Mutating an antibody Fv against a 2Fe-2S ferredoxin-type protein

The target is a 2Fe-2S ferredoxin-type domain-containing protein from Spirochaetota, possibly just one domain of it: MIIDITVNNVLKQVQARSGDRLVDILRDELGLSSLQPDCRCGKCGRCFVFMDSRLVHSCLVPAFKAKGSTIGTYESIAESADAREILFAFEKAQCVPCAFCKTSKVMAVADLLARNPLPGKEEILDQLDMVSCSCSDPATLVDAVGIAAEMRNKRKFNRADK

The starting Fv, with heavy (HC) and light (LC) chains numbered sequentially: VH: EVKLEESGGGLVQPGGSMKLSCVASGITFSENILSWVRQSPEKGLEWVAEIRTKTNNYATHYAASVKGRFTISRDDSKSSVYLQMNNLRPEDTGIYYCTTENLRRAGMNYWGQGTSLTVSS VL: DIVLTQSPASLAVSLGQRATISCRASESRGFSSTIFINWFQQRPGQPPKLLIYATDILQSGVPARFSGSGSGTDFSLNIHPMEEDDTAMYFCQQESAFTRTFGGGTKLEIK

Modelled complex:
């Protein structure tokens, strides 16, 4: 069946077959290469997207269920102030994600900070547990998210001063 | 009030050794990355070394020009950072600044007034 | 190490006009090829002072007439309008996970 989805602010029409998952449509038909599904069972986080502003594993979403939805992928998020701040925080804390988990961790942190601008240590670690990757030390992950949260809060509270 | 006070600079002959110290107040020292940055007319500003916090296991990093000759260390109980400089060369001449950066509070960056080192025959 | 090349080495700007200082990195580094640039102001006889961090974020207490921009290997500091107090040396600094390097500096003066 043909479905309408809005991907990174552009309306798309795609063919959804009975075996298709959202990740397959986004990667293979729309060319969104940030999506690199590995586990395909919601464990690795390499297929994260925002679907109607909620972080989901696109490998677990049947393509037909995405009908009428708004999809945000890493390609559009990477240009945001939030993503730049998160990447800077990872560099500063020496918690640089590997190439395979970078997009997943950025997406997970962006989601967390959008929901809770001052997350605690336990909440940070619980959120990042959604990404199956051991390339970063837990203590440095907490530091990185703290830096990103501080930068985001300064931008949100002080933008009127500019 | 944040205050960083460097000491230990002076005149030294090539091949000699010198130890710089920096004492900090007005910050939570254990949360700060400590660095040494030097400045000369010939090379401008040059980052020399850093020592990170307990979270990073006090990891150290050095500029290629000083690696193997300089050793950065810290003593959190004394709110102090040190730079041991061995086998000094004329190109190490300059003003040495102690700098801090809070790991959790981006943009919190402080500099001392510097201490002068001259390596000359 | 990443080499930062600043241009021009010296710049004279009339009061109220725009001053632009460029900083070019020798390569992209890091896992995303993203380089973050800090900008420092140094007045004679003083240590450097942070103006801009993470390429485009204004440090608290720094006037809004300062701004940073850039991506990839090309970055700039903009001052508009130029004021007398802005006469100083300006340095860019790259910040990656394990290295820090400075540009050679730009002397900014009132024309």
């Amino acid at each position: 069946m043909i479905i309408d989805i809005t991907v990174n602010n552009v309306l798309k029409q795609v063919q959804a077959r009975s075996g298709d998952r959202l990740v397959d449509i986004l990667r293979d038909e729309l060319g969104l290469s940030s999506l690199q599904p590995d586990c395909r069972c919601g464990k690795c986080g390499r297929c994260f997207v925002f679907m109607d502003s909620r972080l989901v594993h696109s490998c677990l979403v049947p393509a037909f269920k995405a009908k009428g939805s708004t999809i945000g992928t890493y390609e559009s998020i990477a240009e945001s102030a939030d993503a730049r701040e998160i990447l800077f925080a990872f560099e500063k804390a020496q918690c640089v994600p590997c190439a395979f988990c970078k997009t997943s961790k950025v997406m997970a942190v962006a989601d967390l900070l959008a929901r809770n601008p001052l997350p605690g240590k336990e909440e940070i670690l619980d959120q990042l547990d959604m990404v199956s990757c051991s390339c970063s030390d837990p203590a440095t992950l907490v530091d990185a998210v703290g830096i990103a949260a501080e930068m985001r809060n300064k931008r949100k509270f002080n933008r009127a001063d500019k | 009030e944040v205050k960083l006070e460097e000491s230990g600079g002076g005149l030294v002959q090539p091949g000699g050794s010198m130890k710089l110290s920096c004492v900090a107040s007005g910050i939570t020292f254990s949360e700060n990355i400590l660095s040494w940055v030097r400045q000369s007319p010939e090379k401008g500003l040059e980052w020399v070394a850093e020592i990170r916090t307990k979270t990073n296991n006090y990891a150290t990093h050095y500029a290629a020009s000083v690696k193997g000759r300089f050793t950065i260390s810290r003593d959190d109980s004394k709110s102090s950072v040190y730079l041991q400089m061995n086998n000094l060369r004329p190109e190490d001449t300059g003003i040495y600044y102690c700098t801090t950066e809070n790991l959790r509070r981006a943009g919190m960056n402080y500099w001392g007034q510097g201490t002068s080192l001259t390596v000359s025959s | 190490d990443i080499v930062l090349t600043q241009s021009p080495a010296s710049l004279a700007v009339s009061l109220g006009q725009r001053a632009t200082i460029s900083c070019r990195a020798s390569e992209s580094r890091g896992f995303s090829s993203t380089i973050f640039i800090n900008w420092f102001q140094q007045r004679p006889g003083q240590p450097p002072k942070l103006l801009i961090y993470a390429t485009d974020i204004l440090q608290s207490g720094v006037p809004a007439r300062f701004s940073g921009s850039g991506s990839g290997t090309d970055f700039s500091l903009n001052i508009h309008p130029m004021e007398e107090d802005d006469t100083a040396m300006y340095f860019c600094q790259q910040e990656s996970a394990f290295t820090r390097t400075f540009g050679g500096g730009t002397k900014l003066e009132i024309k």

The Fv sits across two helical stretches of the target. The LC covers target Leu87, Phe88 and Glu91, while HC loops reach from Ala139 to Lys154. Both chains meet at target Lys92 and Gln94. Every structure and binding effect here, however plausible, is computed and has not been measured.

1. The first variant combines HC arginine 105 to leucine, LC phenylalanine 36 to leucine and LC tyrosine 53 to aspartate. Arg105 grazes target Glu150, and both aromatics rest on target Phe88. Carrying these, the Fv is predicted to be a far weaker binder than the starting baseline. No reliable pose emerges, perhaps because Phe88 loses its aromatic partners.

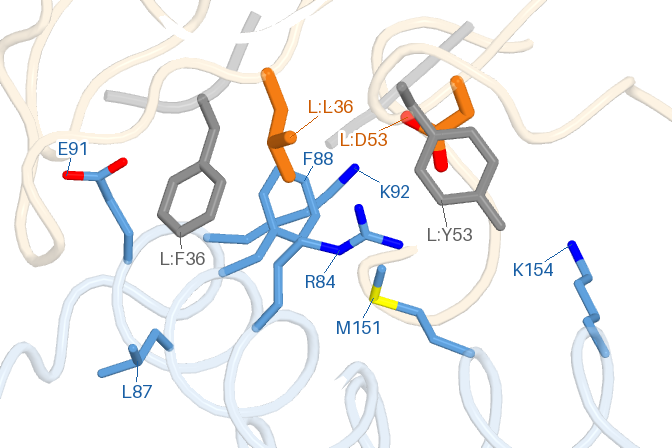
LC phenylalanine 36 to leucine and tyrosine 53 to aspartate near target Leu87, Phe88 and Glu91, with old side chains gray, new ones orange and target residues blue. These views use one predicted model apiece and draw its polar contacts as dashes; a bond that most other predictions lack is treated as absent in the text.

2. Next is LC serine 96 to proline, where the serine only brushes target Glu91. When you put it in, predicted affinity rises, and this becomes the baseline. Pro96 packs against target Phe88 and Glu91, plausibly adding nonpolar surface while stiffening CDR-L3. Neighboring contacts shift too, with HC Ala106 leaving target Met151 and LC Phe36 reaching it.

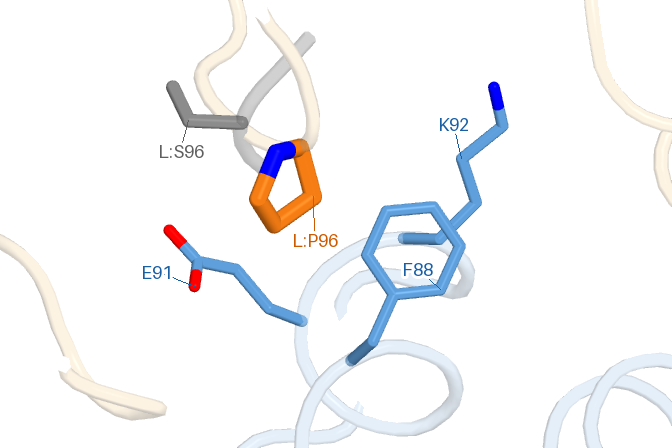
LC serine 96 to proline beside target Phe88, Glu91 and Lys92, with the old binder overlaid on the new pose.

3. HC threonine 55 to alanine shortens a side chain lying against target Ala139 and Thr140. With it in place, the Fv is expected to bind much worse. Alanine holds no steady contact, which suggests that threonine's extra reach matters here.

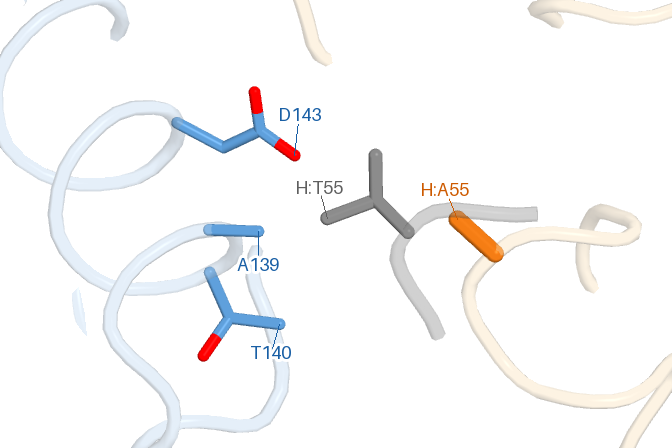
HC threonine 55 to alanine near target Ala139, Thr140 and Asp143.

4. This variant has HC glutamate 101 to glutamine, HC leucine 103 to methionine and LC glycine 30 to valine. Glu101 forms a salt bridge with target Lys92, Leu103 packs against Lys92, Asp143 and Ile147, and Gly30 skims Glu91. What the trio does to predicted binding is weaken it. The pose changes, putting Met103 on target Cys133 and Ser134, while Gln101 and Val30 find no lasting partner. Losing the salt bridge may contribute.

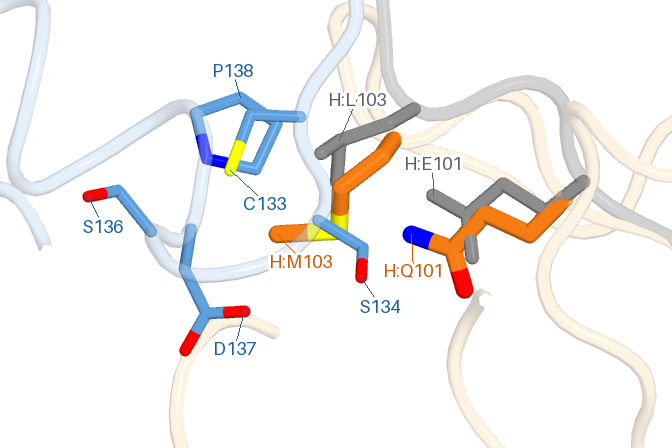
HC leucine 103 to methionine and glutamate 101 to glutamine with target Cys133, Ser134 and Asp137, the old binder overlaid on the new pose.

5. Now take HC arginine 105 to lysine, HC alanine 106 to leucine and LC phenylalanine 31 to tryptophan. Arg105 and Ala106 only graze target Glu150 and Lys92 respectively, while Phe31 lies against Leu87, Glu91, Val96, Pro97 and Lys102. The short version: better predicted binding, and all three join the baseline. Leu106 packs against target Ile147, Glu150 and Met151, with backbone hydrogen bonds to Glu150 and Lys154. Trp31 adds target Phe90 and a backbone hydrogen bond to Glu91, while Lys105 stays peripheral. Fuller coverage of two largely nonpolar patches is a reasonable explanation, though the credit can't be divided.

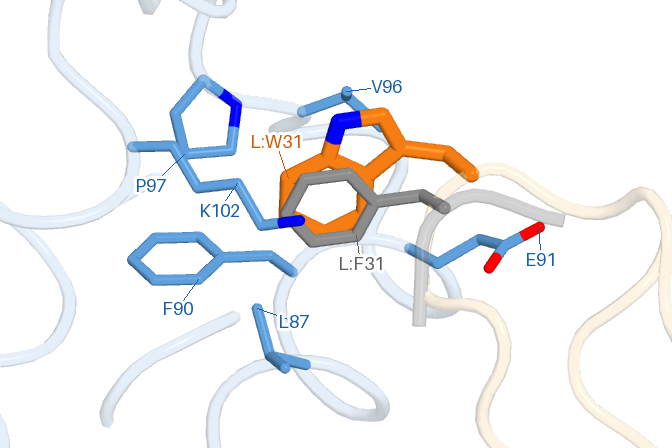
LC phenylalanine 31 to tryptophan among target Leu87, Phe90, Val96 and Pro97.

6. HC leucine 106 to aspartate comes with LC glycine 30 to threonine and LC isoleucine 57 to alanine. Leu106 covers the target's Met151 patch, Gly30 skims Glu91, and Ile57 leans on Lys154. Carrying these, the Fv is modelled as a far weaker binder than the baseline. It has no dependable pose, possibly because a carboxylate suits neither the greasy patch nor target Glu150.

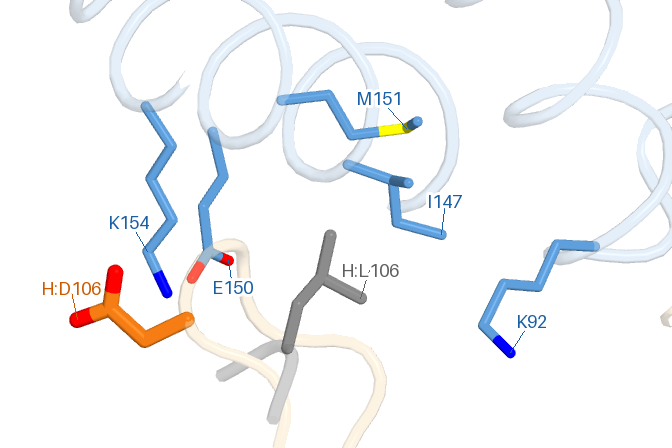
HC leucine 106 to aspartate, overlaid on the earlier pose near target Ile147, Glu150 and Met151.

7. Here we have HC threonine 55 to lysine, HC leucine 106 to arginine and LC glycine 30 to glutamate. The old residues meet the target around Ala139, Met151 and Glu91 respectively. When you put these in, predicted affinity falls sharply. No convincing pose remains, and any of the three larger, charged side chains could be responsible.

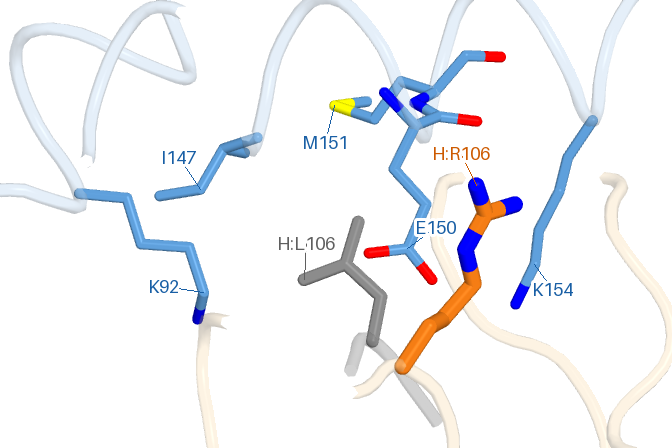
HC leucine 106 to arginine, overlaid on the earlier pose near target Ile147, Glu150 and Met151.

8. This one pairs HC leucine 106 to valine with LC serine 32 to glutamine and LC phenylalanine 36 to tyrosine. Leu106 sits on its patch, Ser32 touches target Leu87 and hydrogen-bonds to Glu91, and Phe36 contacts Arg84, Glu85, Phe88 and Met151. With these in place, the Fv is predicted to bind worse. Val106 keeps the packing but drops the backbone bond to Glu150, Gln32 loses the Glu91 bonds, and Tyr36 gains one to the Arg84 backbone. The lost bonds may outweigh the new one.

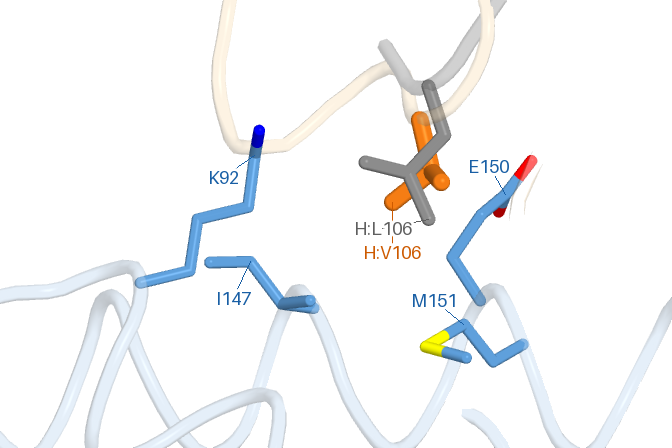
HC leucine 106 to valine beside target Ile147, Glu150 and Met151.

9. The mutations are HC arginine 52 to tyrosine, HC glutamate 101 to tyrosine and LC alanine 97 to asparagine. Arg52 hydrogen-bonds to the target Lys92 backbone and packs against Gln94, Glu101 pairs with the Lys92 charge, and Ala97 brushes Glu91. What they do to modelled binding is weaken it greatly. Tyr52 preserves the arginine's contacts and Asn97 holds none, while Tyr101 merely packs against Lys92. As in variant 4, the missing salt bridge is a suspect.

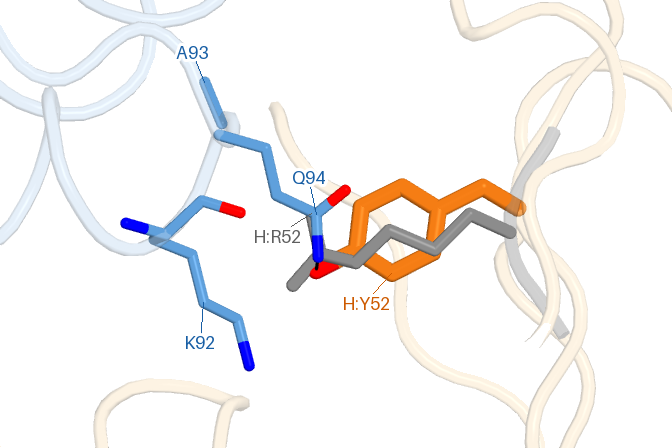
HC arginine 52 to tyrosine beside target Lys92, Ala93 and Gln94.

10. HC leucine 106 to tyrosine, on its own, replaces the side chain covering target Ile147, Glu150 and Met151. The short version: much worse computed binding. The Fv finds no trustworthy pose, so a rigid ring with a polar tip presumably fits badly where leucine sits.

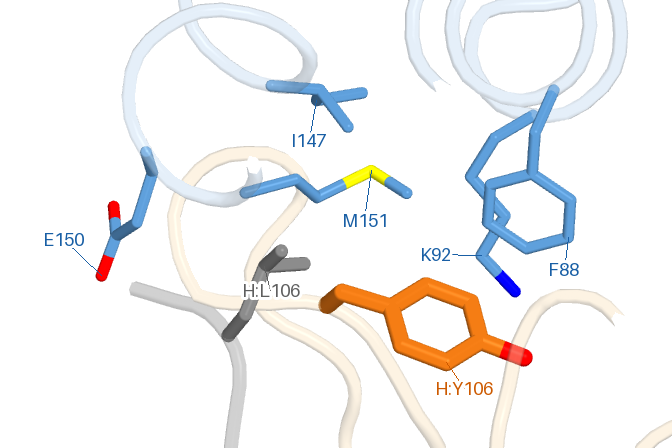
HC leucine 106 to tyrosine near target Ile147, Glu150 and Met151.

11. Next come HC arginine 52 to phenylalanine, HC leucine 106 to glutamate and LC serine 32 to aspartate. The originals engage target Lys92 and Gln94, the Met151 patch, and Glu91 respectively. Carrying these, the Fv is expected to be a far weaker binder. The pose is unresolved, but phenylalanine can't donate the arginine's hydrogen bond, and the new acids may repel target Glu150 and Glu91.

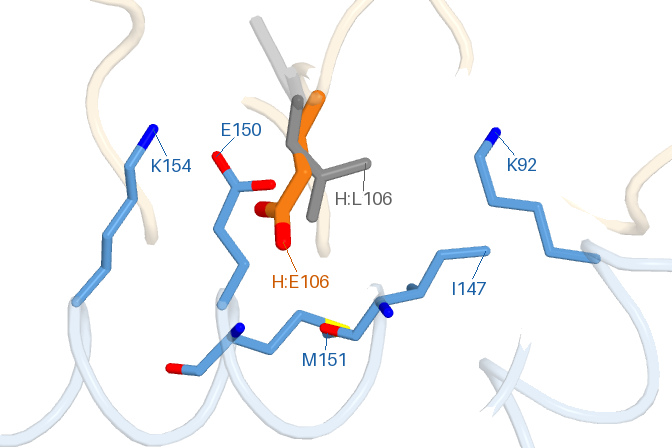
HC leucine 106 to glutamate, overlaid on the earlier pose near target Ile147, Glu150 and Met151.

12. HC arginine 52 to lysine alone alters the residue touching target Gln94 and the Lys92 backbone. When you put it in, predicted affinity drops steeply, with no settled pose. Positive charge is apparently not enough. Arginine's reach and flat hydrogen-bonding group may be what counts, features that Tyr52 partly mimics.

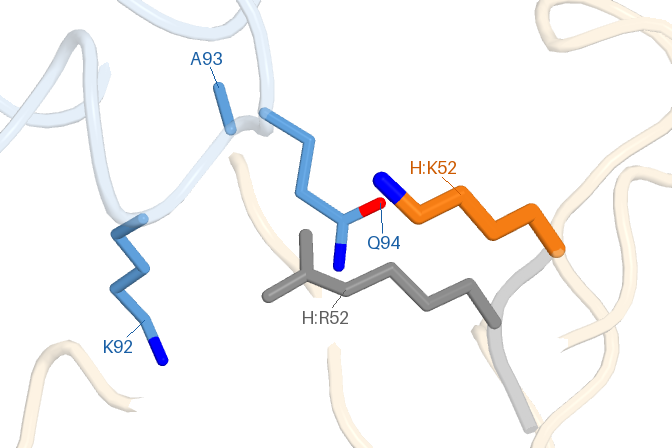
HC arginine 52 to lysine near target Lys92, Ala93 and Gln94.

13. This variant combines HC threonine 55 to alanine, LC serine 32 to glycine and LC proline 96 to serine. Thr55 touches target Ala139 and Thr140, Ser32 touches Leu87 and Glu91, and Pro96 touches Phe88, Glu91 and Lys92. With these in place, the Fv is predicted to bind much worse. All three replacements make only glancing contact, consistent with what variants 2 and 3 suggest about Pro96 and Thr55.

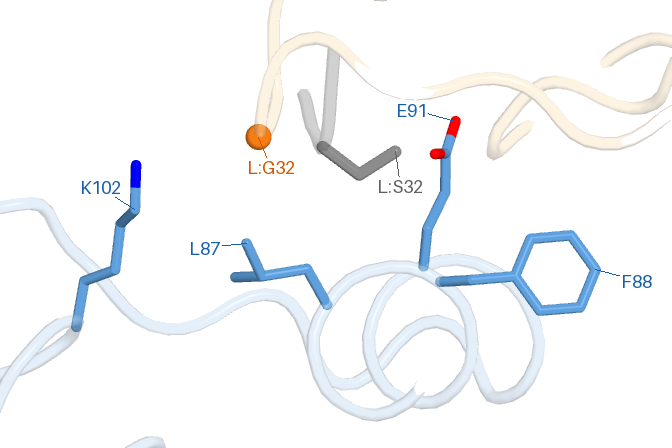
LC serine 32 to glycine near target Leu87, Glu91 and Lys102.

14. Now try HC asparagine 102 to serine, LC glutamate 95 to phenylalanine and LC arginine 100 to lysine. Asn102 has no steady partner, Glu95 touches target Phe88 and salt-bridges to Lys92, and Arg100 puts a like charge near that lysine. What the set does to predicted binding is strengthen it, so it becomes the baseline. Phe95 packs against Phe88 and Lys92, and Lys100 stays clear. The HC Ser102 and Leu103 backbones hydrogen-bond to Lys92, and HC Thr55 trades target Thr140 for a hydrogen bond to Asp143. Better enclosure of Lys92 and less repulsion may together repay the lost salt bridge.

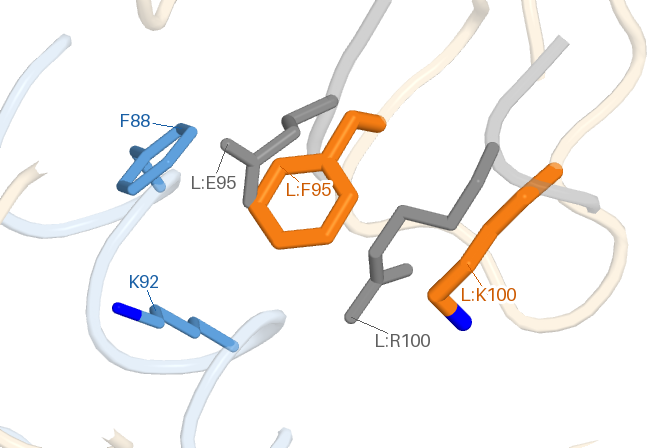
LC glutamate 95 to phenylalanine and arginine 100 to lysine beside target Phe88 and Lys92.

15. HC arginine 104 to histidine changes a residue that packs against target Asp143 and forms a salt bridge with it. The short version: worse predicted binding. His104 manages only a hydrogen bond, and the HC Thr55 bond to Asp143 and Leu103 bond to Lys92 disappear. Shorter and mostly neutral, histidine probably anchors the loop less well.

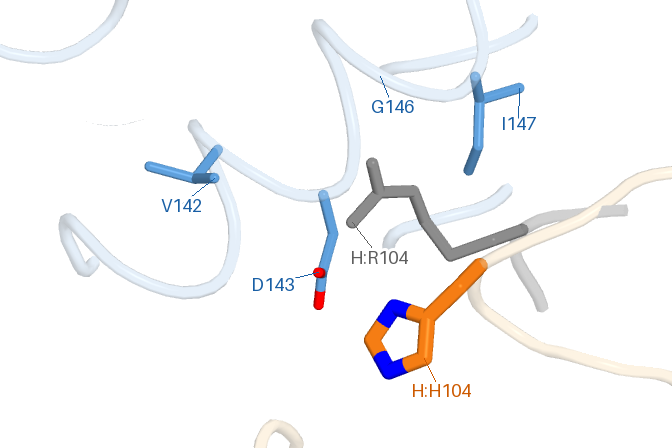
HC arginine 104 to histidine near target Asp143, Gly146 and Ile147.

The best design overall is variant 14, predicted to bind far better than the start, with moderate confidence in its interface. It carries HC Ser102, Lys105 and Leu106, plus LC Trp31, Phe95, Pro96 and Lys100.

Its sequence: VH: EVKLEESGGGLVQPGGSMKLSCVASGITFSENILSWVRQSPEKGLEWVAEIRTKTNNYATHYAASVKGRFTISRDDSKSSVYLQMNNLRPEDTGIYYCTTESLRKLGMNYWGQGTSLTVSS VL: DIVLTQSPASLAVSLGQRATISCRASESRGWSSTIFINWFQQRPGQPPKLLIYATDILQSGVPARFSGSGSGTDFSLNIHPMEEDDTAMYFCQQFPAFTKTFGGGTKLEIK

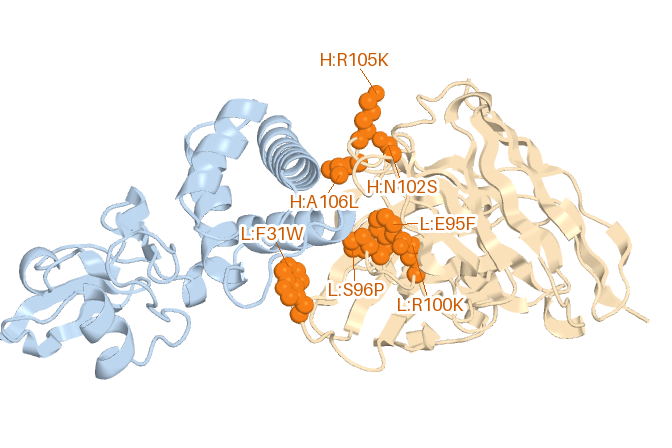
The final complex, target pale blue and binder pale orange, with side chains that differ from the start as orange spheres.

For this target, the predictions favor aromatic and nonpolar cover on Phe88 from LC Phe36, Tyr53, Phe95 and Pro96, and a large ring at LC 31 over target Leu87, Phe90, Val96 and Pro97. Around target Lys92 they favor an acid at HC 101, backbone hydrogen bonds from CDR-H3 and no close positive charge. They also favor arginine at HC 52 by target Gln94, HC Thr55 and Arg104 at Asp143, and a medium aliphatic side chain at HC 106 against Met151.

They argue against alanine at HC 55, tyrosine at HC 106, and even lysine at HC 52 or histidine at HC 104. Charges at HC 106 and replacements for LC Ser32 also look unfavorable, though those appear only alongside other mutations.